Side-chain recognition between a nanobody and a peptidase domain protein

The target was a Peptidase S24/S26A/S26B/S26C domain-containing protein.

Target sequence: MRVQYLGPALPEFLPQSIELDANLLSPMRYLVEVHDEAGVEGDVIEGDLLVVDESRPIQHDDLVIVQSEDALRVFRCHRMGGRLLLIPTVRPSESVFASAAECRGVVVHRARLAIS

Starting nanobody, numbered sequentially along the chain: QVQLVESGGGPVEAGGSLRLSCAASGRTSKILSMAWFRQAPGKEREFLSVLFLLNDFTSIADSVKGRFTMSRDPAKITVYLQMNGLKPEDTAVYYCAANDKFGLSSFKGGSGPSDWGQGTQVTVSS

A model of the two together, with the target as the first chain:
């Protein structure tokens, strides 16, 4: 599931239709928007706004942002035998192992627009 | 490993302009943002500006807003600092920095950028 970088987690980078508690916004965090049209239900879906914290250690069952080439993607992280297994949010059979060095932070909040 | 090379510094008269360049080489695929700092003699290093490569977002320090502008070359990992209306107080060594972070914390209060250039001297005469 691909995400688009919007900028540092500051009010000017929020989509106009989304309001967040001010304590979630910080120049130490950043914002991404989910852009995977294949995801229609689950933990994250297309159009979700994710607040990502680059400073938090990755823990089991976290949602994490991973950079691969020029793309950012969101995965659920499972700890397996001292390694990190990255599980796609909509296609778990496509899980891959990765190093923590490829991770770009932990999702700490998800905002979802009311569906119209 | 990333190498950063600044150029374009030198002497300039007050009221004049300079354009600094910073070219990145080596392991540039991990660079997410590039920034300019300066350090005057006897002072701490001061943040001036940052540019995020994925969306061209820039942030400029209030002390130089309206006079300094940051931009990039779209074809390569090179950033510029256009400095207009230079004053003697702008005399400093100007540093380029690169970071593999998406937030501003590395530039404004964290551990600092991951990679630094050697600096280029700017001297503004009265």
């Amino acid at each position: 599931m691909r995400v688009q970088y919007l900028g540092p987690a500051l009010p000017e980078f929020l989509p106009q239709s989304i309001e967040l508690d001010a304590n979630l916004l910080s120049p130490m965090r950043y914002l991404v928007e989910v852009h995977d049209e294949a995801g229609v239900e689950g933990d994250v879906i297309e159009g979700d706004l994710l607040v990502v914290d680059e400073s938090r250690p990755i823990q089991h069952d976290d949602l994490v942002i991973v950079q691969s080439e020029d793309a950012l993607r969101v995965f659920r992280c499972h700890r397996m035998g001292g390694r990190l297994l990255l599980i796609p949010t909509v296609r778990p059979s496509e899980s891959v192992f990765a190093s923590a060095a490829e991770c770009r932070g932990v999702v700490v909040h998800r905002a979802r627009l009311a569906i119209s | 490993q990333v190498q950063l090379v600044e150029s374009g510094g030198g002497p300039v008269e007050a009221g004049g302009s300079l354009r600094l360049s910073c070219a990145a080489s080596g392991r540039t695929s991990k660079i997410l943002s590039m920034a300019w700092f300066r350090q005057a003699p006897g002072k701490e290093r001061e943040f001036l500006s940052v540019l995020f490569l994925l969306n061209d977002f820039t942030s400029i320090a209030d002390s130089v807003k309206g006079r300094f502008t940051m931009s990039r070359d779209p074809a390569k990992i090179t950033v510029y600092l256009q400095m207009n209306g230079l004053k003697p107080e702008d005399t400093a060594v100007y540093y380029c920095a690169a970071n593999d972070k998406f937030g501003l914390s590395s530039f404004k209060g964290g551990s600092g950028p991951s990679d630094w250039g050697q600096g280029t001297q700017v001297t503004v005469s009265s």

All structures and outcomes below were computed, and none was measured.

(1) The mutation L104->F lay in the binder's CDR3, where the leucine's backbone was hydrogen-bonded to that of target P27. Grafting it onto the starting design, the first incumbent, left the predicted grip on the target about the same, and the leucine stayed. The mutant could not be placed reliably on the target, so how the ring was accommodated remained unknown.

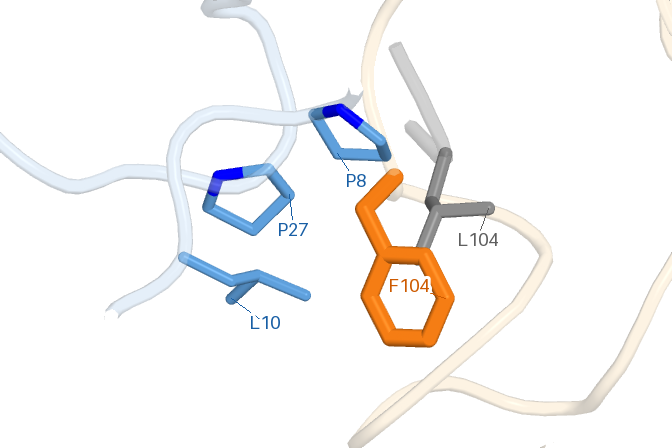
L104->F is shown beside target P8, L10 and P27, with the old side chain gray, the new one orange and target residues blue. Each close-up shows one of several predicted models, with close polar atoms joined by dashes; a bond that most other predictions lack is treated as absent in the text.

(2) K30->Q + F102->Y + G103->W altered CDR1 and CDR3. Binder K30 had lain near the like charge of target R104. F102 had rested against target Y5, Y30, L72 and R104, its backbone hydrogen-bonded to Y5 and E54, and the backbone of binder G103 had also bonded to E54. In a word, the prediction was worse, and the incumbent stood. No dependable model of the complex emerged. Crowding in CDR3 was plausible, but no single mutation could be blamed.

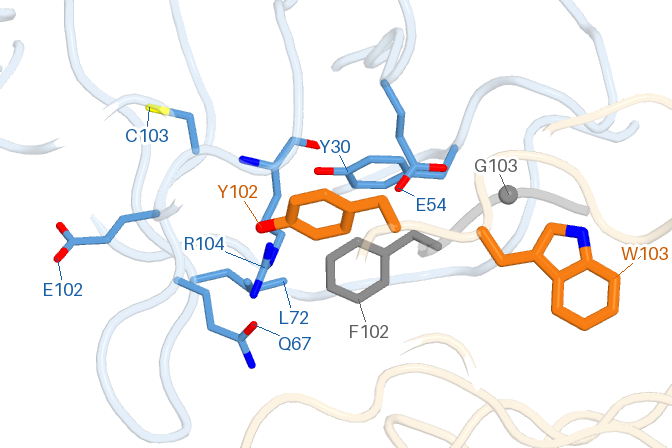
F102->Y + G103->W is overlaid on the earlier design's pose, near target Y30, E54, Q67, L72 and R104.

(3) K30->E reversed the charge of the CDR1 lysine near target R104. The mutant was expected to bind about as avidly as the incumbent and was not kept. Its placement was uncertain, but the indifference to charge reversal suggested that this repulsion mattered little.

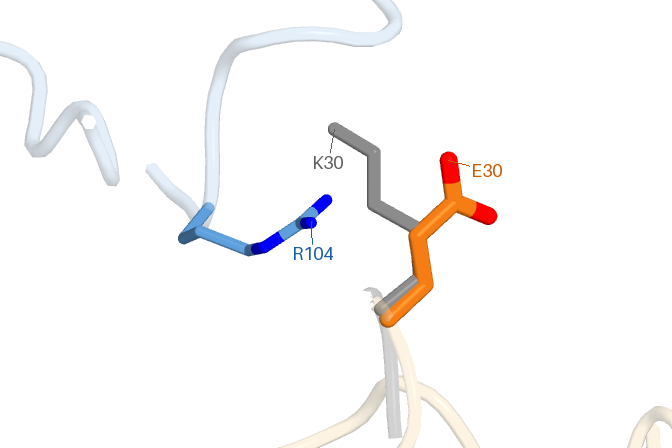
K30->E is shown beside target R104.

(4) The binder was changed by F102->W, enlarging the CDR3 ring that sat among target Y5, Y30, L72 and R104. What followed for predicted binding was impairment, so phenylalanine remained. No trustworthy structure showed why, though the indole may have been too large for the space.

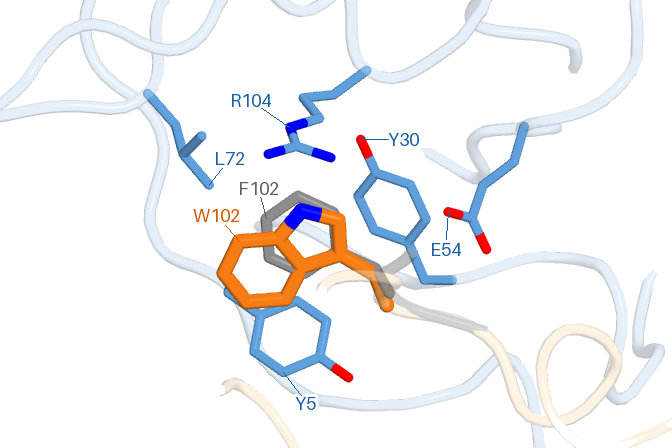
F102->W is shown among target Y5, Y30, E54, L72 and R104.

(5) F57->V + G103->A + S105->N spanned CDR2 and CDR3. Binder F57 had leaned on target F13, G103 had offered a backbone hydrogen bond to target E54, and S105 had grazed target P27. Set against the incumbent, the mutant's computed binding was judged far better, and it took over. V57 still met F13, while A103 kept the E54 bond and added contact with target M28 and R29. N105 lay against P27 and M28 and bonded to P27 backbone to backbone. Elsewhere, binder L104 reached target L10, and binder N55 lost its hydrogen bond to the backbone of target L6. A snugger, less flexible CDR3 was a likely reason, although the three mutations were never separated.

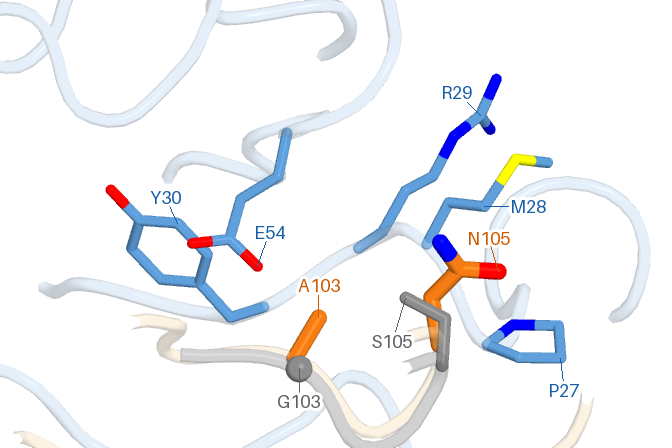
G103->A + S105->N is shown with target P27, M28, R29, Y30 and E54.

(6) K30->Q + S59->Y replaced a CDR1 lysine that by now had no lasting target contact and a CDR2 serine that only brushed target L10. The mutant was predicted to gain affinity and became the incumbent. Q30 found no steady partner, whereas Y59 spread across target L10, E12 and F13. Covering this largely nonpolar patch with a ring was the likelier source of the gain, though the mutations came as a pair.

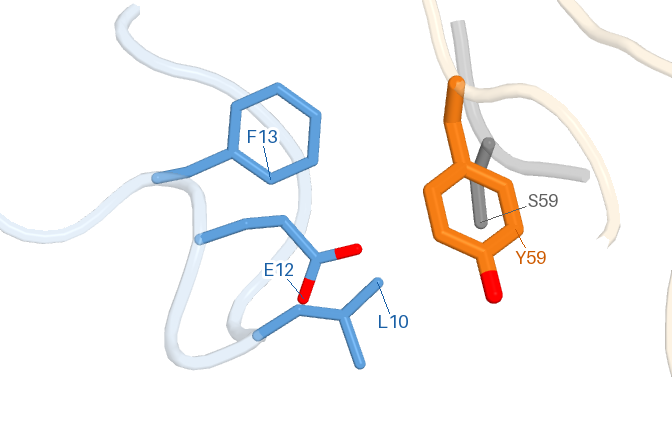
S59->Y is shown with target L10, E12 and F13.

(7) L104->Y replaced the CDR3 leucine that now nestled against target P8 and L10 while bonding to the backbone of P27. Grafting it onto the incumbent greatly loosened the predicted grip, and it was dropped. The tyrosine still touched P8 and L10, but the backbone bond was gone. Since phenylalanine had been tolerated in the starting design, the hydroxyl, or a tighter fit in the remodelled loop, may have forced the backbone out of position.

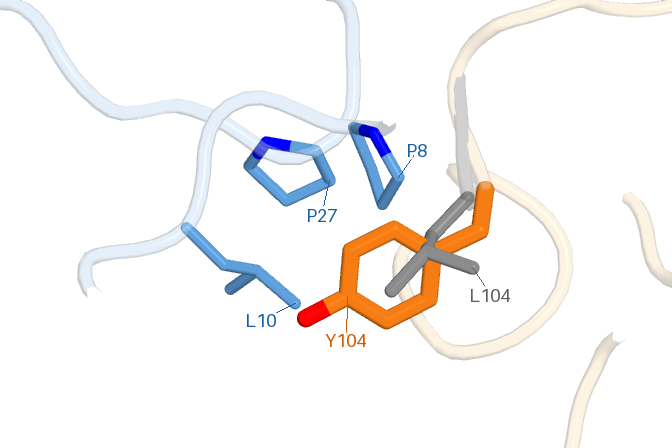
L104->Y is shown beside target P8, L10 and P27.

(8) L32->V + F52->Y + F102->L changed CDR1, CDR2 and CDR3, respectively. Binder L32 had skimmed target Q67 and R104, F52 had covered target Y5 and P8, and F102 had filled the space among target Y5, Y30, L72 and R104. The one-word summary of the prediction was neutral, and the incumbent stayed. All three new residues kept their predecessors' contacts. The backbone of binder D100 gained a hydrogen bond to target R104, while binder L104 left target L10. Leucine thus seemed an adequate nonpolar filler at 102, at least in this company.

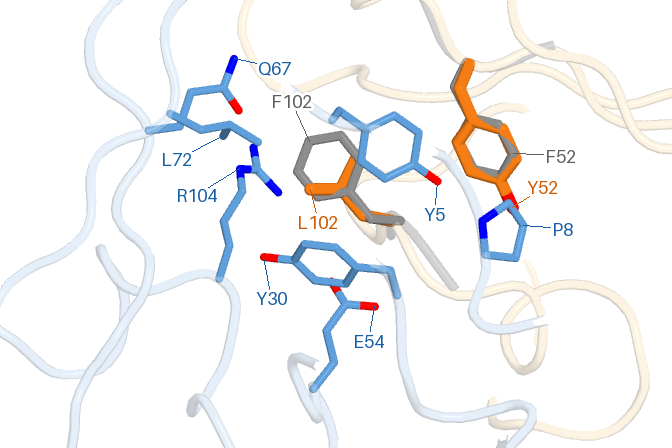
F52->Y + F102->L is shown with target Y5, P8, Y30, L72 and R104.

(9) F52->N + F102->L + A103->E replaced the two binder rings that shared target Y5, along with the alanine that touched target M28 and R29 and bonded to E54. This mutant was expected to bind far less avidly than the incumbent and was discarded. N52 no longer reached target P8, L102 missed target R104, and E103 kept the alanine's contacts but pressed its negative charge close to that of E54. Binder Y59 and L104 also lost target E12 and L10, respectively. With leucine already tolerated at 102, charge repulsion and the missing ring at 52 were the likelier causes.

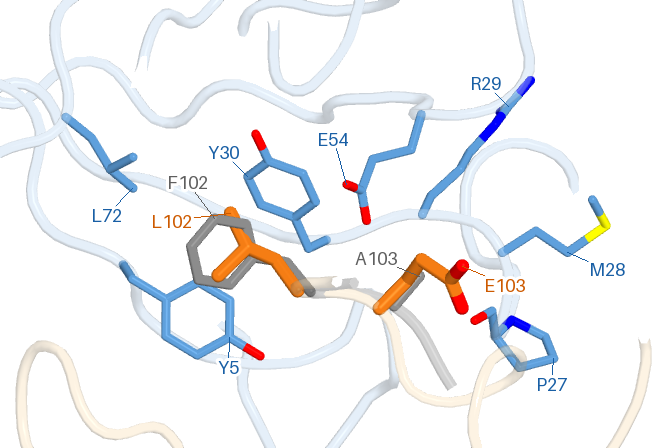
F102->L + A103->E is shown with target Y5, M28, R29, Y30, E54 and L72.

(10) The binder was changed by L32->Y + F52->E, at the CDR1 leucine bordering target Q67 and R104 and the CDR2 ring over target Y5 and P8. The predicted consequence was severe impairment, and neither mutation was retained. The complex could not be modelled with confidence. A carboxylate would be a poor partner for tyrosine and proline rings, but the added bulk at 32 may also have contributed.

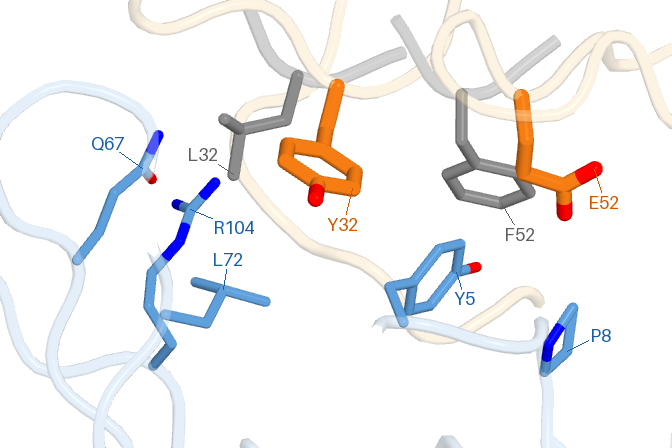
L32->Y + F52->E is shown with target Y5, P8, Q67, L72 and R104.

(11) L32->F + F52->W + V57->S enlarged the same two binder residues and made a polar replacement for the CDR2 valine, which in the incumbent touched target Y5, L6 and F13. The mutant's computed binding was judged worse than the incumbent's, and it was set aside. F32 settled onto target Q67 and R104, W52 kept target Y5 and P8, and binder N55 regained its bond to target L6. However, S57 held only F13, binder Y59 lost target E12 and F13, and binder L104 lost P8. The thinner packing around CDR2 apparently outweighed the new contacts.

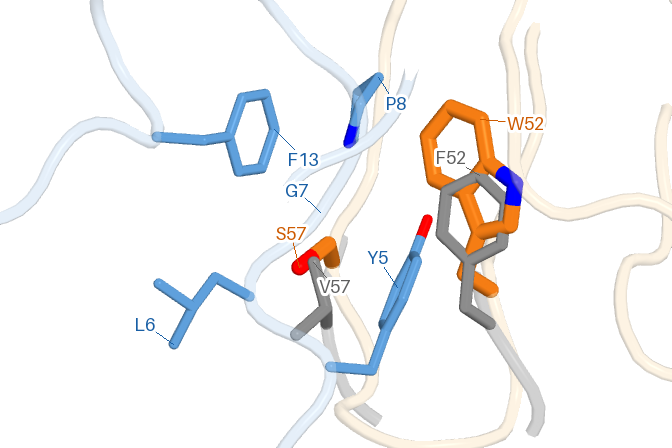
F52->W + V57->S is shown with target Y5, L6, G7, P8 and F13.

(12) L32->F + F52->M + Y59->F again altered the binder's light contact with target Q67 and R104 and its cover of Y5 and P8, and also took the hydroxyl from the ring on target L10, E12 and F13. The mutant was predicted to lose affinity, leaving the incumbent in place. F32 again engaged Q67 and R104, and M52 retained Y5 and P8, but F59 slipped away from F13. A flexible methionine may have matched those rings less well than phenylalanine, although the contacts did not single out a cause.

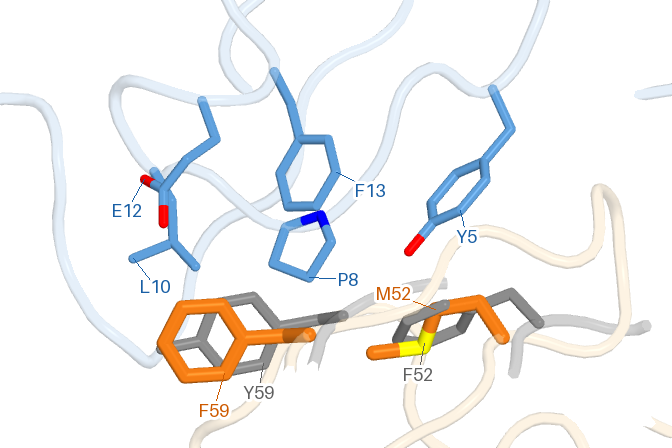
F52->M + Y59->F is shown with target Y5, P8, L10, E12 and F13.

(13) V57->I added a carbon to the CDR2 side chain lying on target Y5, L6 and F13. Grafting it onto the incumbent left the modelled grip essentially unchanged, so valine was retained. Isoleucine kept L6 and F13 and traded Y5 for target G7, while binder N55 also lost touch with Y5. The extra carbon seemed to redistribute packing without improving it.

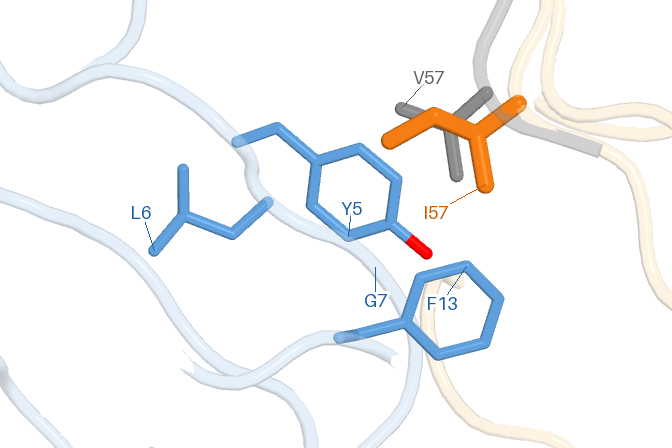
V57->I is shown with target Y5, L6, G7 and F13.

(14) V57->Y + F102->H put a large ring in place of that same valine and a polar ring in place of the CDR3 phenylalanine amid target Y5, Y30, L72 and R104. Put briefly, the prediction was far worse, and the mutant went no further. No reliable binding geometry was obtained. Burying histidine among mostly nonpolar groups could have been costly, as could restoring bulk at 57.

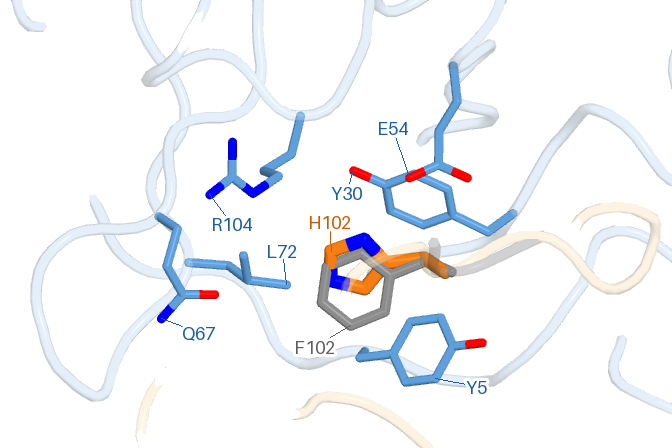
F102->H is shown among target Y5, Y30, E54, Q67, L72 and R104.

(15) K101->S shortened a CDR3 lysine that had lain against target E54 with no evident salt bridge. The mutant was expected to bind more avidly than the incumbent, which it replaced. S101 formed a hydrogen bond to E54, while the backbone of binder A103 gave up its own. A short polar residue probably engaged the carboxylate at less conformational cost than a long, mobile one, despite the lysine's complementary charge.

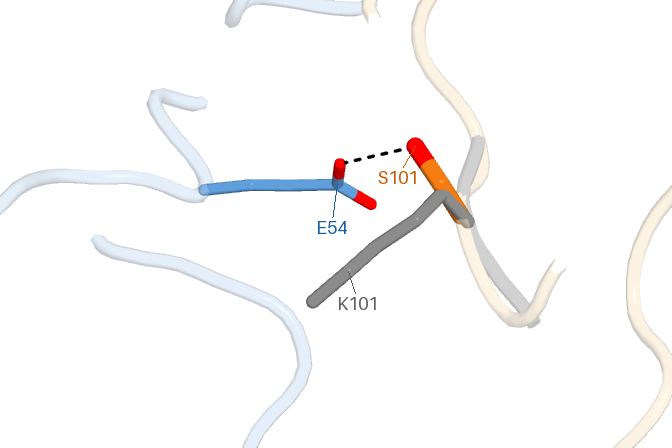
K101->S is shown beside target E54.

(16) The binder was changed by F52->Y + Y59->F, adding a hydroxyl to the CDR2 ring on target Y5 and P8 and removing one from the ring on target L10, E12 and F13. No net effect on binding was predicted, and the incumbent remained. Both rings kept their partners, though binder L104 lost contact with P8. The rings themselves appeared to matter more than their hydroxyls.

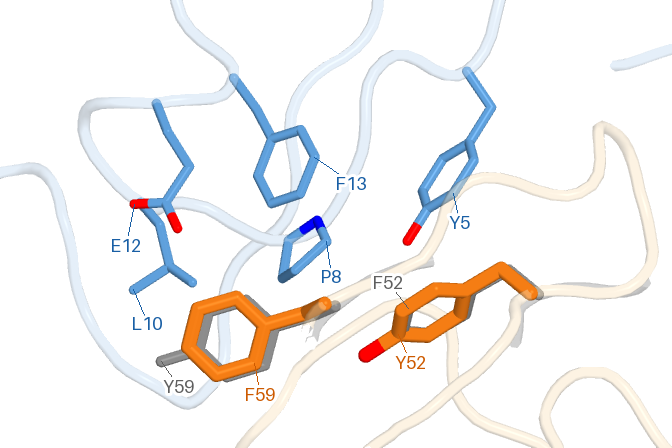
F52->Y + Y59->F is shown with target Y5, P8, L10, E12 and F13.

(17) F102->P replaced the CDR3 residue whose ring met target Y5, Y30, L72 and R104 and whose backbone bonded to Y5 and E54. Weighed against the incumbent, the mutant's predicted binding was judged worse, and it was not adopted. Proline retained Y5 and Y30 but lost L72, R104 and the E54 bond, as might follow from its short reach and lack of an amide hydrogen. Binder L32, L54 and D100 picked up contacts, while V57 and Y59 shed some, suggesting a wider shift of the interface.

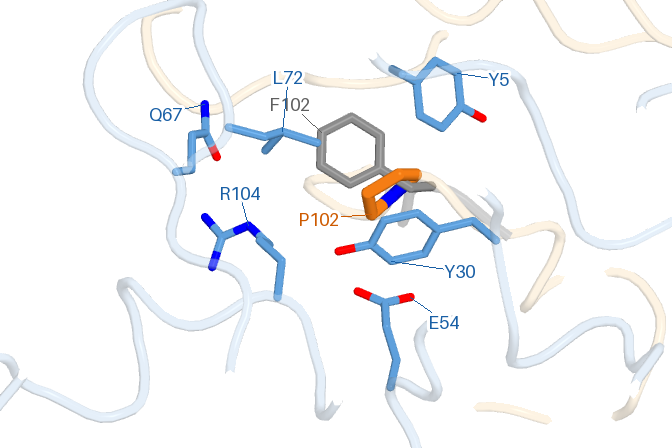
F102->P is shown among target Y5, Y30, E54, Q67, L72 and R104.

The best design overall was mutant 15, which carried K30->Q + F57->V + S59->Y + K101->S + G103->A + S105->N. It was predicted to bind far better than the starting nanobody, and its interface was modelled with confidence.

Final sequence: QVQLVESGGGPVEAGGSLRLSCAASGRTSQILSMAWFRQAPGKEREFLSVLFLLNDVTYIADSVKGRFTMSRDPAKITVYLQMNGLKPEDTAVYYCAANDSFALNSFKGGSGPSDWGQGTQVTVSS

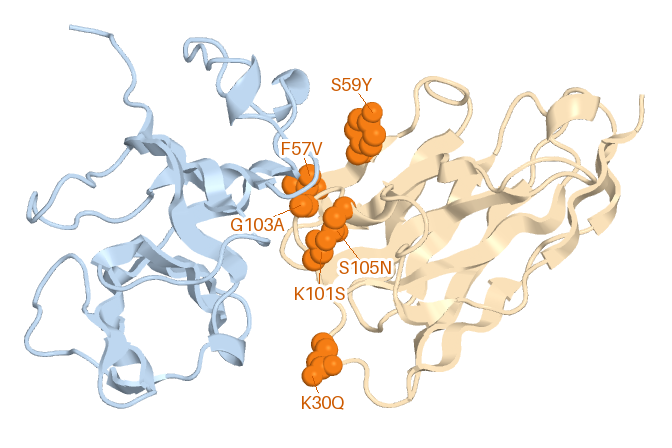
The whole final complex is shown with the target pale blue, the binder pale orange and the side chains that differ from the start as orange spheres.

The predictions favored a CDR3 that combined close packing with backbone hydrogen bonds. Binder position 102 called for a nonpolar side chain among target Y5, Y30, L72 and R104, either phenylalanine or possibly leucine. Small residues suited its flanks, with serine at 101 bonding to target E54 and alanine at 103 lying against target M28 and R29. Leucine at 104 covered target P8 and L10, and both it and asparagine at 105 bonded to the backbone of target P27.

In CDR2, the predictions favored phenylalanine or tyrosine at 52, over target Y5 and P8, and at 59, over target L10, E12 and F13. Valine or isoleucine fitted at 57, beside target L6 and F13. CDR1 seemed to offer little, since neither charge reversal at 30 nor larger residues at 32 yielded a better mutant.

The clearest things to avoid were tryptophan or proline at binder position 102 and tyrosine at 104, each of which lowered predicted binding on its own. Combined mutations argued less directly against acidic or bulky residues at 103, histidine at 102, serine or tyrosine at 57, and small polar or acidic residues at 52.